Student: How does a binder grip a largely helical surface where arginines and glutamates lie among exposed hydrophobic side chains? The target is corrinoid adenosyltransferase from Micrococcales, and the binder is a nanobody, numbered sequentially along its chain.

Target: MNELGYTHSGDSGQTDFGGHGTIPKTDVRVVAYAECDAANASIAVTLAGGALPPQLVATLVSVQNDLFDLATDLSIPFNSPTPAKARIIPGHTERIERAIEHFEQEAGDLSGMLLPGGTLAGALLYQARSVVRRAEVAIWRAVEEHPDTVNIECARYMNRVSGLLFVMARGANAEHGDVLWVPESSVSMPAEPVEETGGESH

Starting nanobody: QVQLVESGGGLVQAGGSLRLSCAASRSDVTLSVMGWYRQAPGKQRELVADILRSGVLIYADSVKGRFTIARDNAKNTAYLQMNSLKPEDTAVYYCNAEEAEKEWGGLWGQGTQVTVSS

This is the structural model for those sequences.
Amino acid sequence: MNELGYTHSGDSGQTDFGGHGTIPKTDVRVVAYAECDAANASIAVTLAGGALPPQLVATLVSVQNDLFDLATDLSIPFNSPTPAKARIIPGHTERIERAIEHFEQEAGDLSGMLLPGGTLAGALLYQARSVVRRAEVAIWRAVEEHPDTVNIECARYMNRVSGLLFVMARGANAEHGDVLWVPESSVSMPAEPVEETGGESH
Amino acid sequence: QVQLVESGGGLVQAGGSLRLSCAASRSDVTLSVMGWYRQAPGKQRELVADILRSGVLIYADSVKGRFTIARDNAKNTAYLQMNSLKPEDTAVYYCNAEEAEKEWGGLWGQGTQVTVSS
């Protein structure tokens, strides 16, 4: 040990990962945990910068608490005989599904694939959704590789959070209007006399 | 719209067997996960079994060794073989699936009653 008295824990490409013990930093469970942390931080940025209505704020803060519970769940083997401090259960997922139904009423019918963007609030919500979707993929990978020790409800929960953020972003853009994707528009000639595609607003 | 249609529930004596089926109304969609949850009176809904499209199997501890889940990806159909049934298996069983190409949300069946008498 050098005179500075420090060991560089983690220099070996290993990390202590809760009840799973010391495992590689590249383990899919460690990646899932890190992506959950990033998703929570992205929601924090949205809350700080989005000037969101109080009901959206309250819902997103409750999601941040659930994401802390989810990260804790990932760090404790699901087959552990010892009761975990926190687990994601179907009730968590069902609450998000009800929130989706609530906010979806404000967004209107979806007429096509959307480009992210719009108001600042809408754009931040779409960005948070992208980070949440990346976290969801990482959790599904962890479930695939460790089906006995990773709680699949974490993946379902994260999927529903991405849906929640989608409908919230559409709602935040209600007066601005959605921007529709037009396949190959940048490299095609106008081919048919059809209605315009792209952003419509009312 | 994809619907899930369940069948195979009923009344059975303890130690008996039942086979549940769940068929999606369309075979042209991709279901990343199919499985069952159950809910007994006064209890929260709980996972029973899942089967991922990759073939990965997940069972609740209370049913391991007694229940077997399988799926036919071509027909978008899942099967739950329930052996050595116990009275505590009495519940409404709900088929669940996750549609891969939707923005969010799972698919739920209407539920089928399983009653195990002593």
């Amino acid at each position: 040990m050098n005179e500075l008295g420090y060991t560089h824990s983690g220099d070996s490409g290993q990390t202590d990962f809760g009840g799973h013990g010391t495992i590689p930093k590249t383990d899919v469970r460690v990646v899932a945990y890190a992506e959950c942390d990033a998703a929570n931080a992205s929601i924090a940025v949205t809350l700080a910068g989005g000037a969101l209505p109080p009901q959206l704020v309250a819902t997103l803060v409750s999601v941040q608490n659930d994401l802390f519970d989810l990260a804790t769940d990932l760090s404790i083997p699901f087959n552990s005989p010892t009761p975990a401090k926190a687990r994601i259960i179907p009730g968590h997922t069902e609450r998000i599904e009800r929130a989706i139904e609530h906010f979806e009423q404000e967004a209107g019918d979806l007429s096509g694939m959307l480009l992210p963007g719009g108001t600042l609030a809408g754009a931040l919500l779409y960005q948070a959704r992208s980070v949440v979707r990346r976290a969801e993929v990482a959790i599904w990978r962890a479930v695939e590789e460790h089906p006995d020790t990773v709680n699949i409800e974490c993946a379902r929960y994260m999927n529903r959070v991405s849906g929640l953020l989608f409908v919230m972003a559409r709602g935040a853009n209600a007066e601005h209007g959605d921007v529709l994707w037009v396949p190959e528009s940048s490299v095609s000639m106008p081919a048919e006399p059809v209605e315009e595609t792209g952003g419509e607003s009312h | 719209q994809v619907q899930l249609v369940e069948s195979g529930g009923g009344l059975v004596q303890a130690g008996g067997s039942l086979r549940l089926s769940c068929a999606a109304s369309r075979s042209d969609v991709t279901l990343s996960v199919m499985g069952w949850y159950r809910q007994a009176p006064g209890k929260q809904r709980e996972l029973v079994a899942d089967i991922l499209r990759s073939g990965v199997l997940i069972y609740a501890d209370s049913v391991k060794g007694r229940f077997t889940i399988a799926r036919d990806n071509a027909k978008n159909t899942a099967y739950l073989q329930m052996n050595s049934l116990k009275p505590e298996d009495t519940a409404v069983y709900y088929c669940n699936a996750e549609e891969a190409e939707k923005e969010w949300g799972g698919l739920w069946g209407q539920g089928t009653q399983v009653t195990v008498s002593s």

Tutor: It has to cover the greasy patches without stranding the charges. In the starting model, the binder's Tyr37, Asp50, Asn96 and Glu98 surround target Arg156, its CDR2 lies against target Glu144, Pro147 and Ile152, and its Trp104 rests on target Phe166. All structures here, and all verdicts on whether binding rises, falls or holds, are computed rather than measured.

Student: Does G106S, in the binder's CDR3, hurt or help binding?

Tutor: It hurts badly, by prediction. Gly106 only grazes target Glu97 and Arg160, and the serine design has no reliable pose. Glycine may give the loop useful freedom, but the contacts don't settle that.

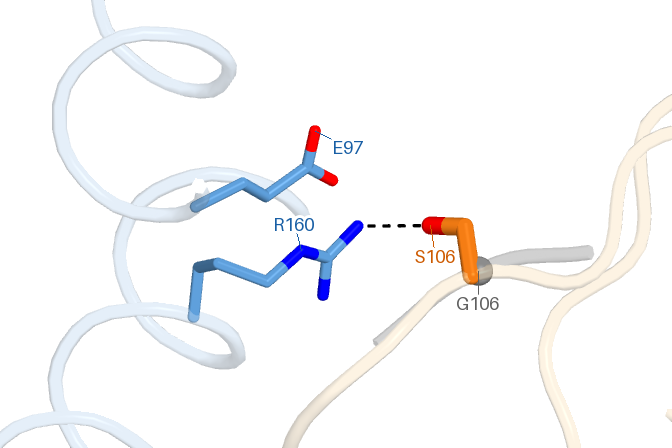
G106S near target Glu97 and Arg160, with the old side chain gray, the new one orange and target residues blue. These views use one predicted model apiece and draw its polar contacts as dashes; only those that persist from model to model count as bonds in the text.

Student: Does the D50E design hold the target more tightly?

Tutor: Seemingly not; its predicted grip loosens sharply. In CDR2, Asp50 lies against target Ile152 and forms a salt bridge with Arg156. Glutamate keeps the charge but yields no trustworthy pose, so its extra length may be awkward here.

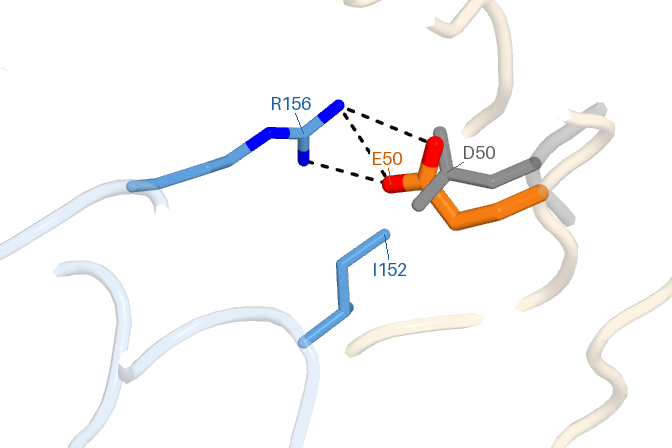
D50E beside target Ile152 and Arg156.

Student: Would D50L/G106Y give the target a stronger partner than the incumbent, our best design so far?

Tutor: No, a far weaker one is predicted, again without a dependable pose. Leucine removes the charge facing target Arg156, and tyrosine puts a ring where there was no side chain. Either could be responsible.

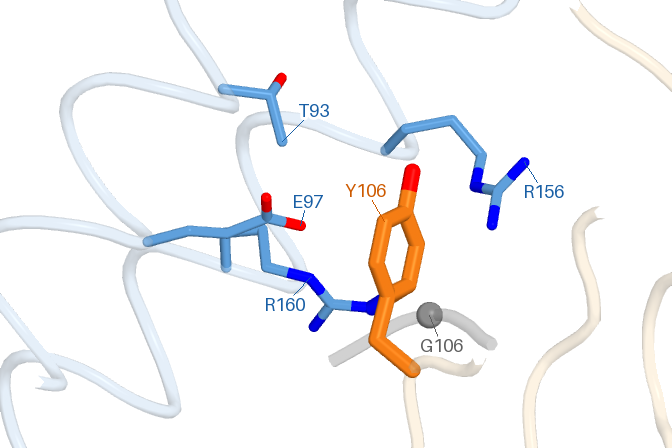
G106Y near target Glu97, Arg156 and Arg160.

Student: Can I order S32K/K102P/W104E without losing binding?

Tutor: Yes, binding is expected to improve, and this becomes the incumbent. Binder Ser32 and Lys102 had no stable contacts. Now Lys32, in CDR1, pairs with target Glu136 and lies on Trp140, while Pro102, in CDR3, rests against target Arg133. Binder Glu98 also gains a hydrogen bond to target Asn159.

Binder Glu104 makes no lasting contact, giving up tryptophan's packing on target Ile100, Gly163, Phe166 and Val167. Shedding a lysine and adding an acid may suit the nearby arginines, but no single substitution can take the credit.

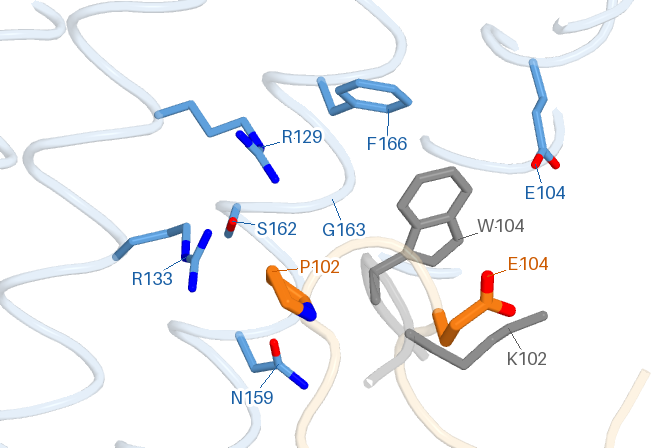
W104E and K102P near target Arg129, Arg133 and Phe166.

Student: Does D50M/I58Q make the binder stick better?

Tutor: No, predicted binding is worse. Met50 keeps the contact with target Ile152 but loses the Arg156 salt bridge. In CDR2, Gln58 still touches target Ile152, reaches Phe78, and hydrogen-bonds to the backbone of Pro147, Val150 and Ile152. Those bonds may not repay the cost of taking an amide out of water, though the two effects can't be separated.

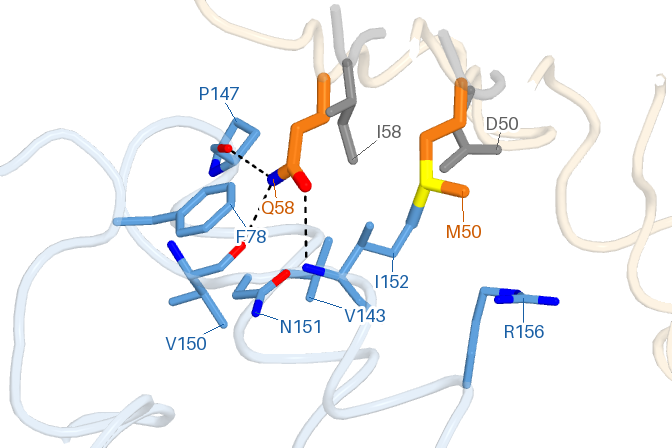
I58Q and D50M among target Phe78, Pro147, Val150, Ile152 and Arg156.

Student: Does I58M alone help or hurt?

Tutor: It is predicted to hurt greatly. Ile58 sits against target Ile152, and methionine touches Val143 and Pro147 as well, so the contacts don't explain the loss. Isoleucine's firm, branched shape may matter more than reach.

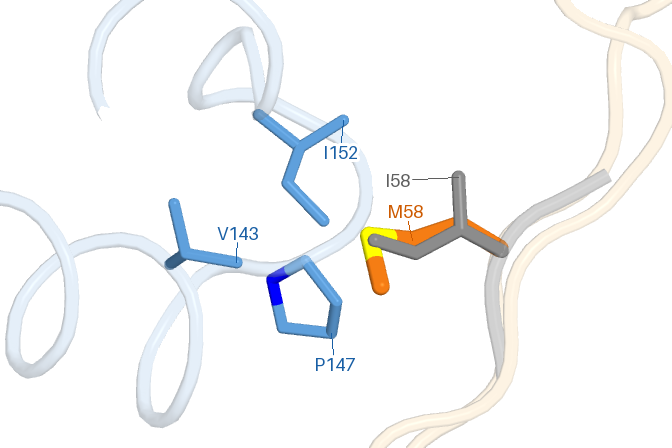
I58M beside target Val143, Pro147 and Ile152.

Student: Is the grip tighter with S54Y?

Tutor: Seemingly not; the modelled grip is far looser. Ser54, in CDR2, hydrogen-bonds to target Glu144, whereas the tyrosine design finds no convincing pose. Tyrosine has a hydroxyl too, but probably holds it too far out.

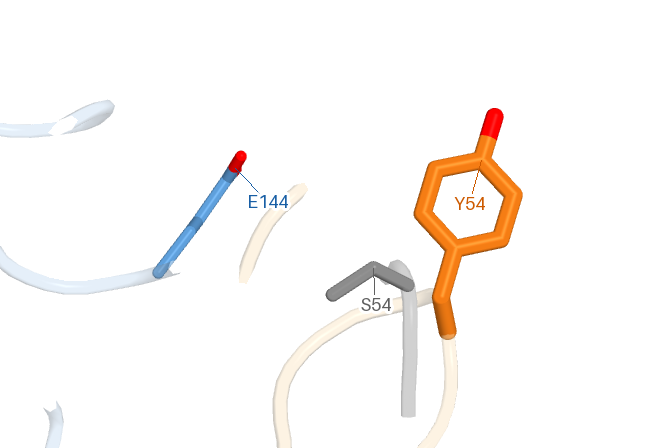
S54Y beside target Glu144.

Student: Does D50Y/E103V/G106S make a stronger partner?

Tutor: No, a weaker one, as computed. Tyr50 lies against target Ile152 and Arg156, replacing the salt bridge with a hydrogen bond. Val103 gives up glutamate's salt bridge to target Arg129 and its contact with Phe166. Ser106 hydrogen-bonds to target Arg160, so serine can be accommodated in this setting.

Elsewhere, binder Glu101 and Glu104 pair with target Arg133, while binder Glu98 stops packing against target Arg156. With so many trades, the cause is unclear.

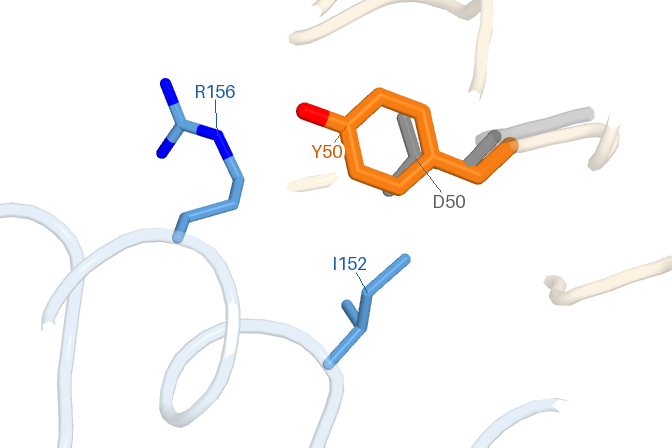
D50Y beside target Ile152 and Arg156.

Student: Could I order D50S and keep binding?

Tutor: Yes, predicted binding improves, making this the incumbent. Ser50 gives up the salt bridge to target Arg156 and only brushes Ile152, while binder Tyr37 gains packing against target Glu153. Since binder Glu98 already pairs with that arginine, a second acid may be unnecessary, and a small neutral residue may let its neighbours settle.

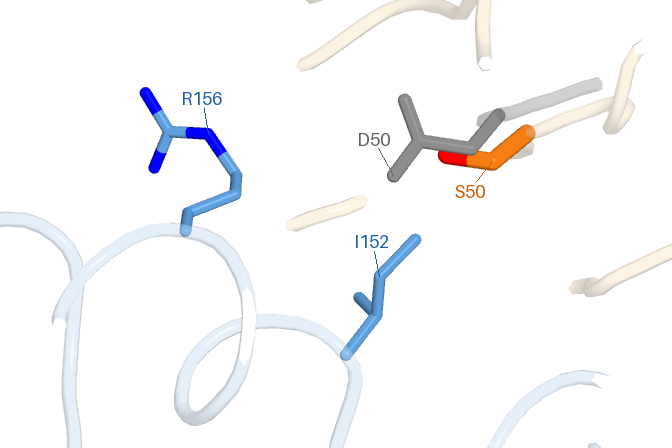
D50S beside target Ile152 and Arg156.

Student: Does the binder stick better with V33T?

Tutor: No, computed binding stays about where it was, and we keep valine. Both side chains lie against target Trp140 from CDR1, and their similar branched shapes probably serve equally well.

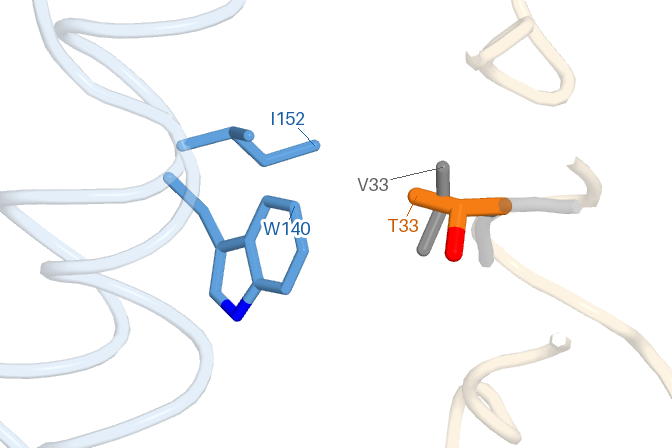
V33T near target Trp140 and Ile152.

Student: Is I58P a help or a hindrance?

Tutor: A major hindrance, by prediction. Proline keeps isoleucine's contact with target Pro147 but loses Ile152. Binder Leu57 now meets both, along with target Val143. Meanwhile, binder Ser54 loses its bond to target Glu144, binder Val56 leaves target Pro147, and binder Glu98 loses its salt bridge to target Arg156. Proline probably distorts CDR2, with effects across the interface.

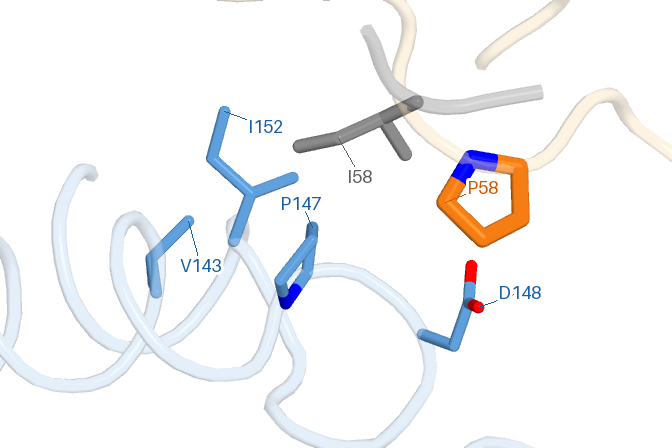
I58P near target Val143, Pro147 and Ile152.

Student: Does L52V/G106L hold on more tightly?

Tutor: Seemingly not; the predicted hold is much weaker, with no credible pose. Valine shortens the CDR2 leucine that lay against target Glu144, while Leu106 adds bulk where glycine skimmed target Arg160. The blame can't be divided.

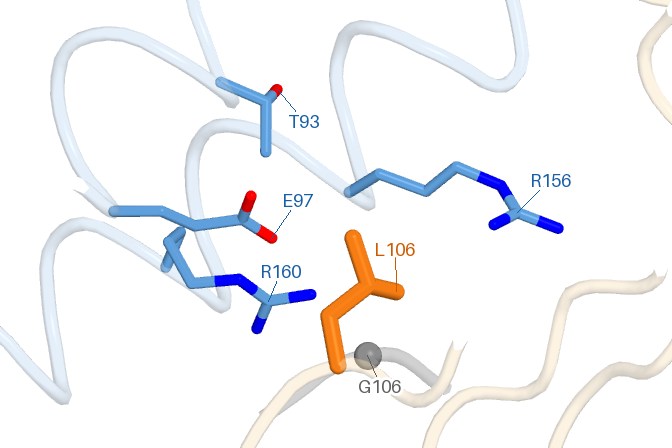
G106L near target Glu97, Arg156 and Arg160.

Student: Would L52M/E98Q be a stronger partner?

Tutor: No, a much weaker one is expected. Met52 still lies against target Glu144. In CDR3, Gln98 keeps only target Trp140, losing glutamate's salt bridges to Arg156 and Arg160, its packing on Arg156 and its hydrogen bond to Asn159. Binder Lys32 and Pro102 also let go of target Glu136 and Arg133, respectively. The missing charge is the likeliest cause, though it isn't isolated.

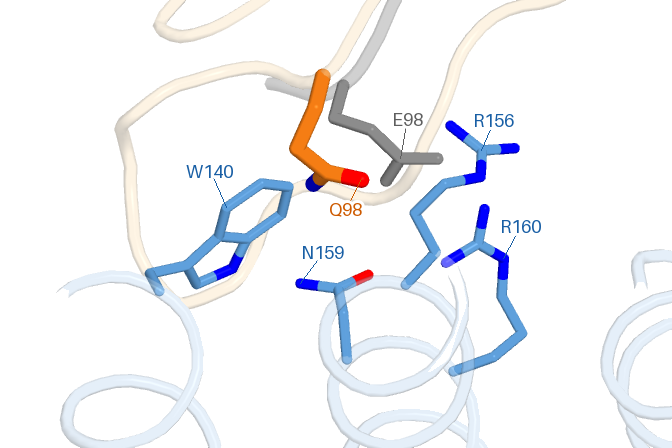
E98Q among target Trp140, Arg156, Asn159 and Arg160.

Student: Can I order S50E without losing binding?

Tutor: No, binding is predicted to drop steeply. Serine just grazed target Ile152, and glutamate again leaves no reliable pose. Having target Arg156 nearby is apparently not enough to make a long acid welcome.

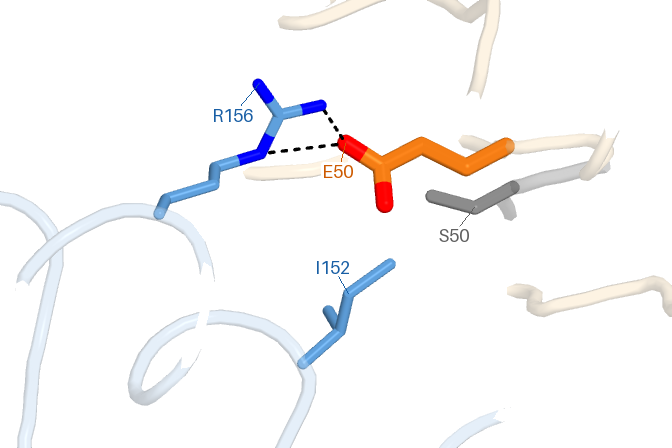
S50E beside target Ile152 and Arg156.

Student: Does E99L/E101Y make the binder stick better?

Tutor: Yes, predicted binding improves, and it becomes the incumbent. Neither CDR3 glutamate had a lasting contact. Leu99 only brushes target Asn159, but Tyr101 lies against target Arg133, and aromatic rings are good partners for arginine's flat, charged end.

Binder Glu104 now forms salt bridges with target Arg129 and Arg133 and a hydrogen bond with Ser162. Binder Lys32 loses its salt bridge to target Glu136, and binder Pro102 trades packing on target Arg133 for a backbone hydrogen bond. The pair may help by reseating the loop.

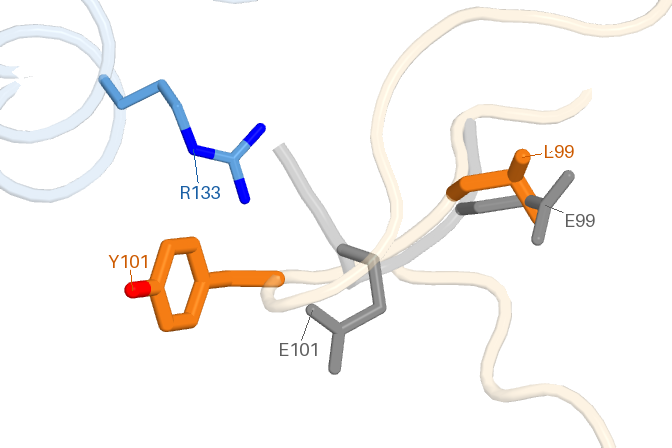
E101Y and E99L near target Arg133, with the old binder laid onto the new pose.

Student: Which design is best overall?

Tutor: That last one, which carries S32K/D50S/E99L/E101Y/K102P/W104E. It has a confidently modelled interface and is predicted to bind far better than the start.

Final nanobody: QVQLVESGGGLVQAGGSLRLSCAASRSDVTLKVMGWYRQAPGKQRELVASILRSGVLIYADSVKGRFTIARDNAKNTAYLQMNSLKPEDTAVYYCNAELAYPEEGGLWGQGTQVTVSS

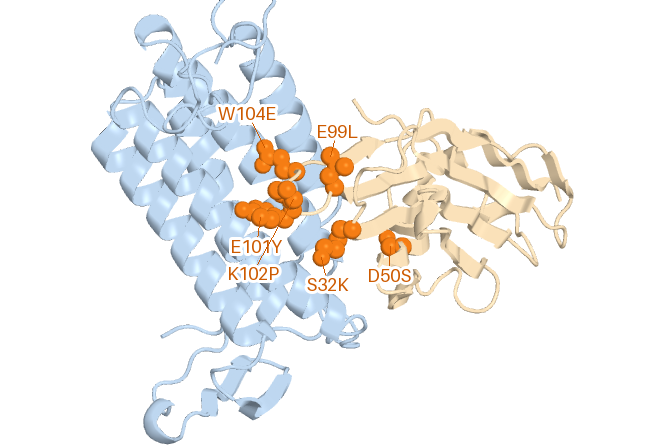
The final complex, with the target pale blue, the binder pale orange and side chains that differ from the start as orange spheres.

Student: So what does this target want from a binder?

Tutor: The predictions favor an acid at binder position 98, between target Arg156 and Arg160, with binder Tyr37 and Asn96 hydrogen-bonding to the first of those arginines. They favor a small neutral residue at binder position 50. Around target Arg129 and Arg133, the best design offers Tyr101, Pro102 and Glu104, although each arrived with other substitutions. Target Trp140 is covered by binder Lys32 and a small branched residue at 33, either valine or threonine.

In CDR2, the predictions favor keeping Leu52 and Ser54 against target Glu144, and Ile58 against target Ile152. They argue against glutamate at binder position 50, tyrosine at 54, and methionine or proline at 58. Every design that replaces binder Gly106 or neutralizes binder Glu98 also fares worse. Extra contacts or a nearby opposite charge are not enough to justify a substitution on this surface.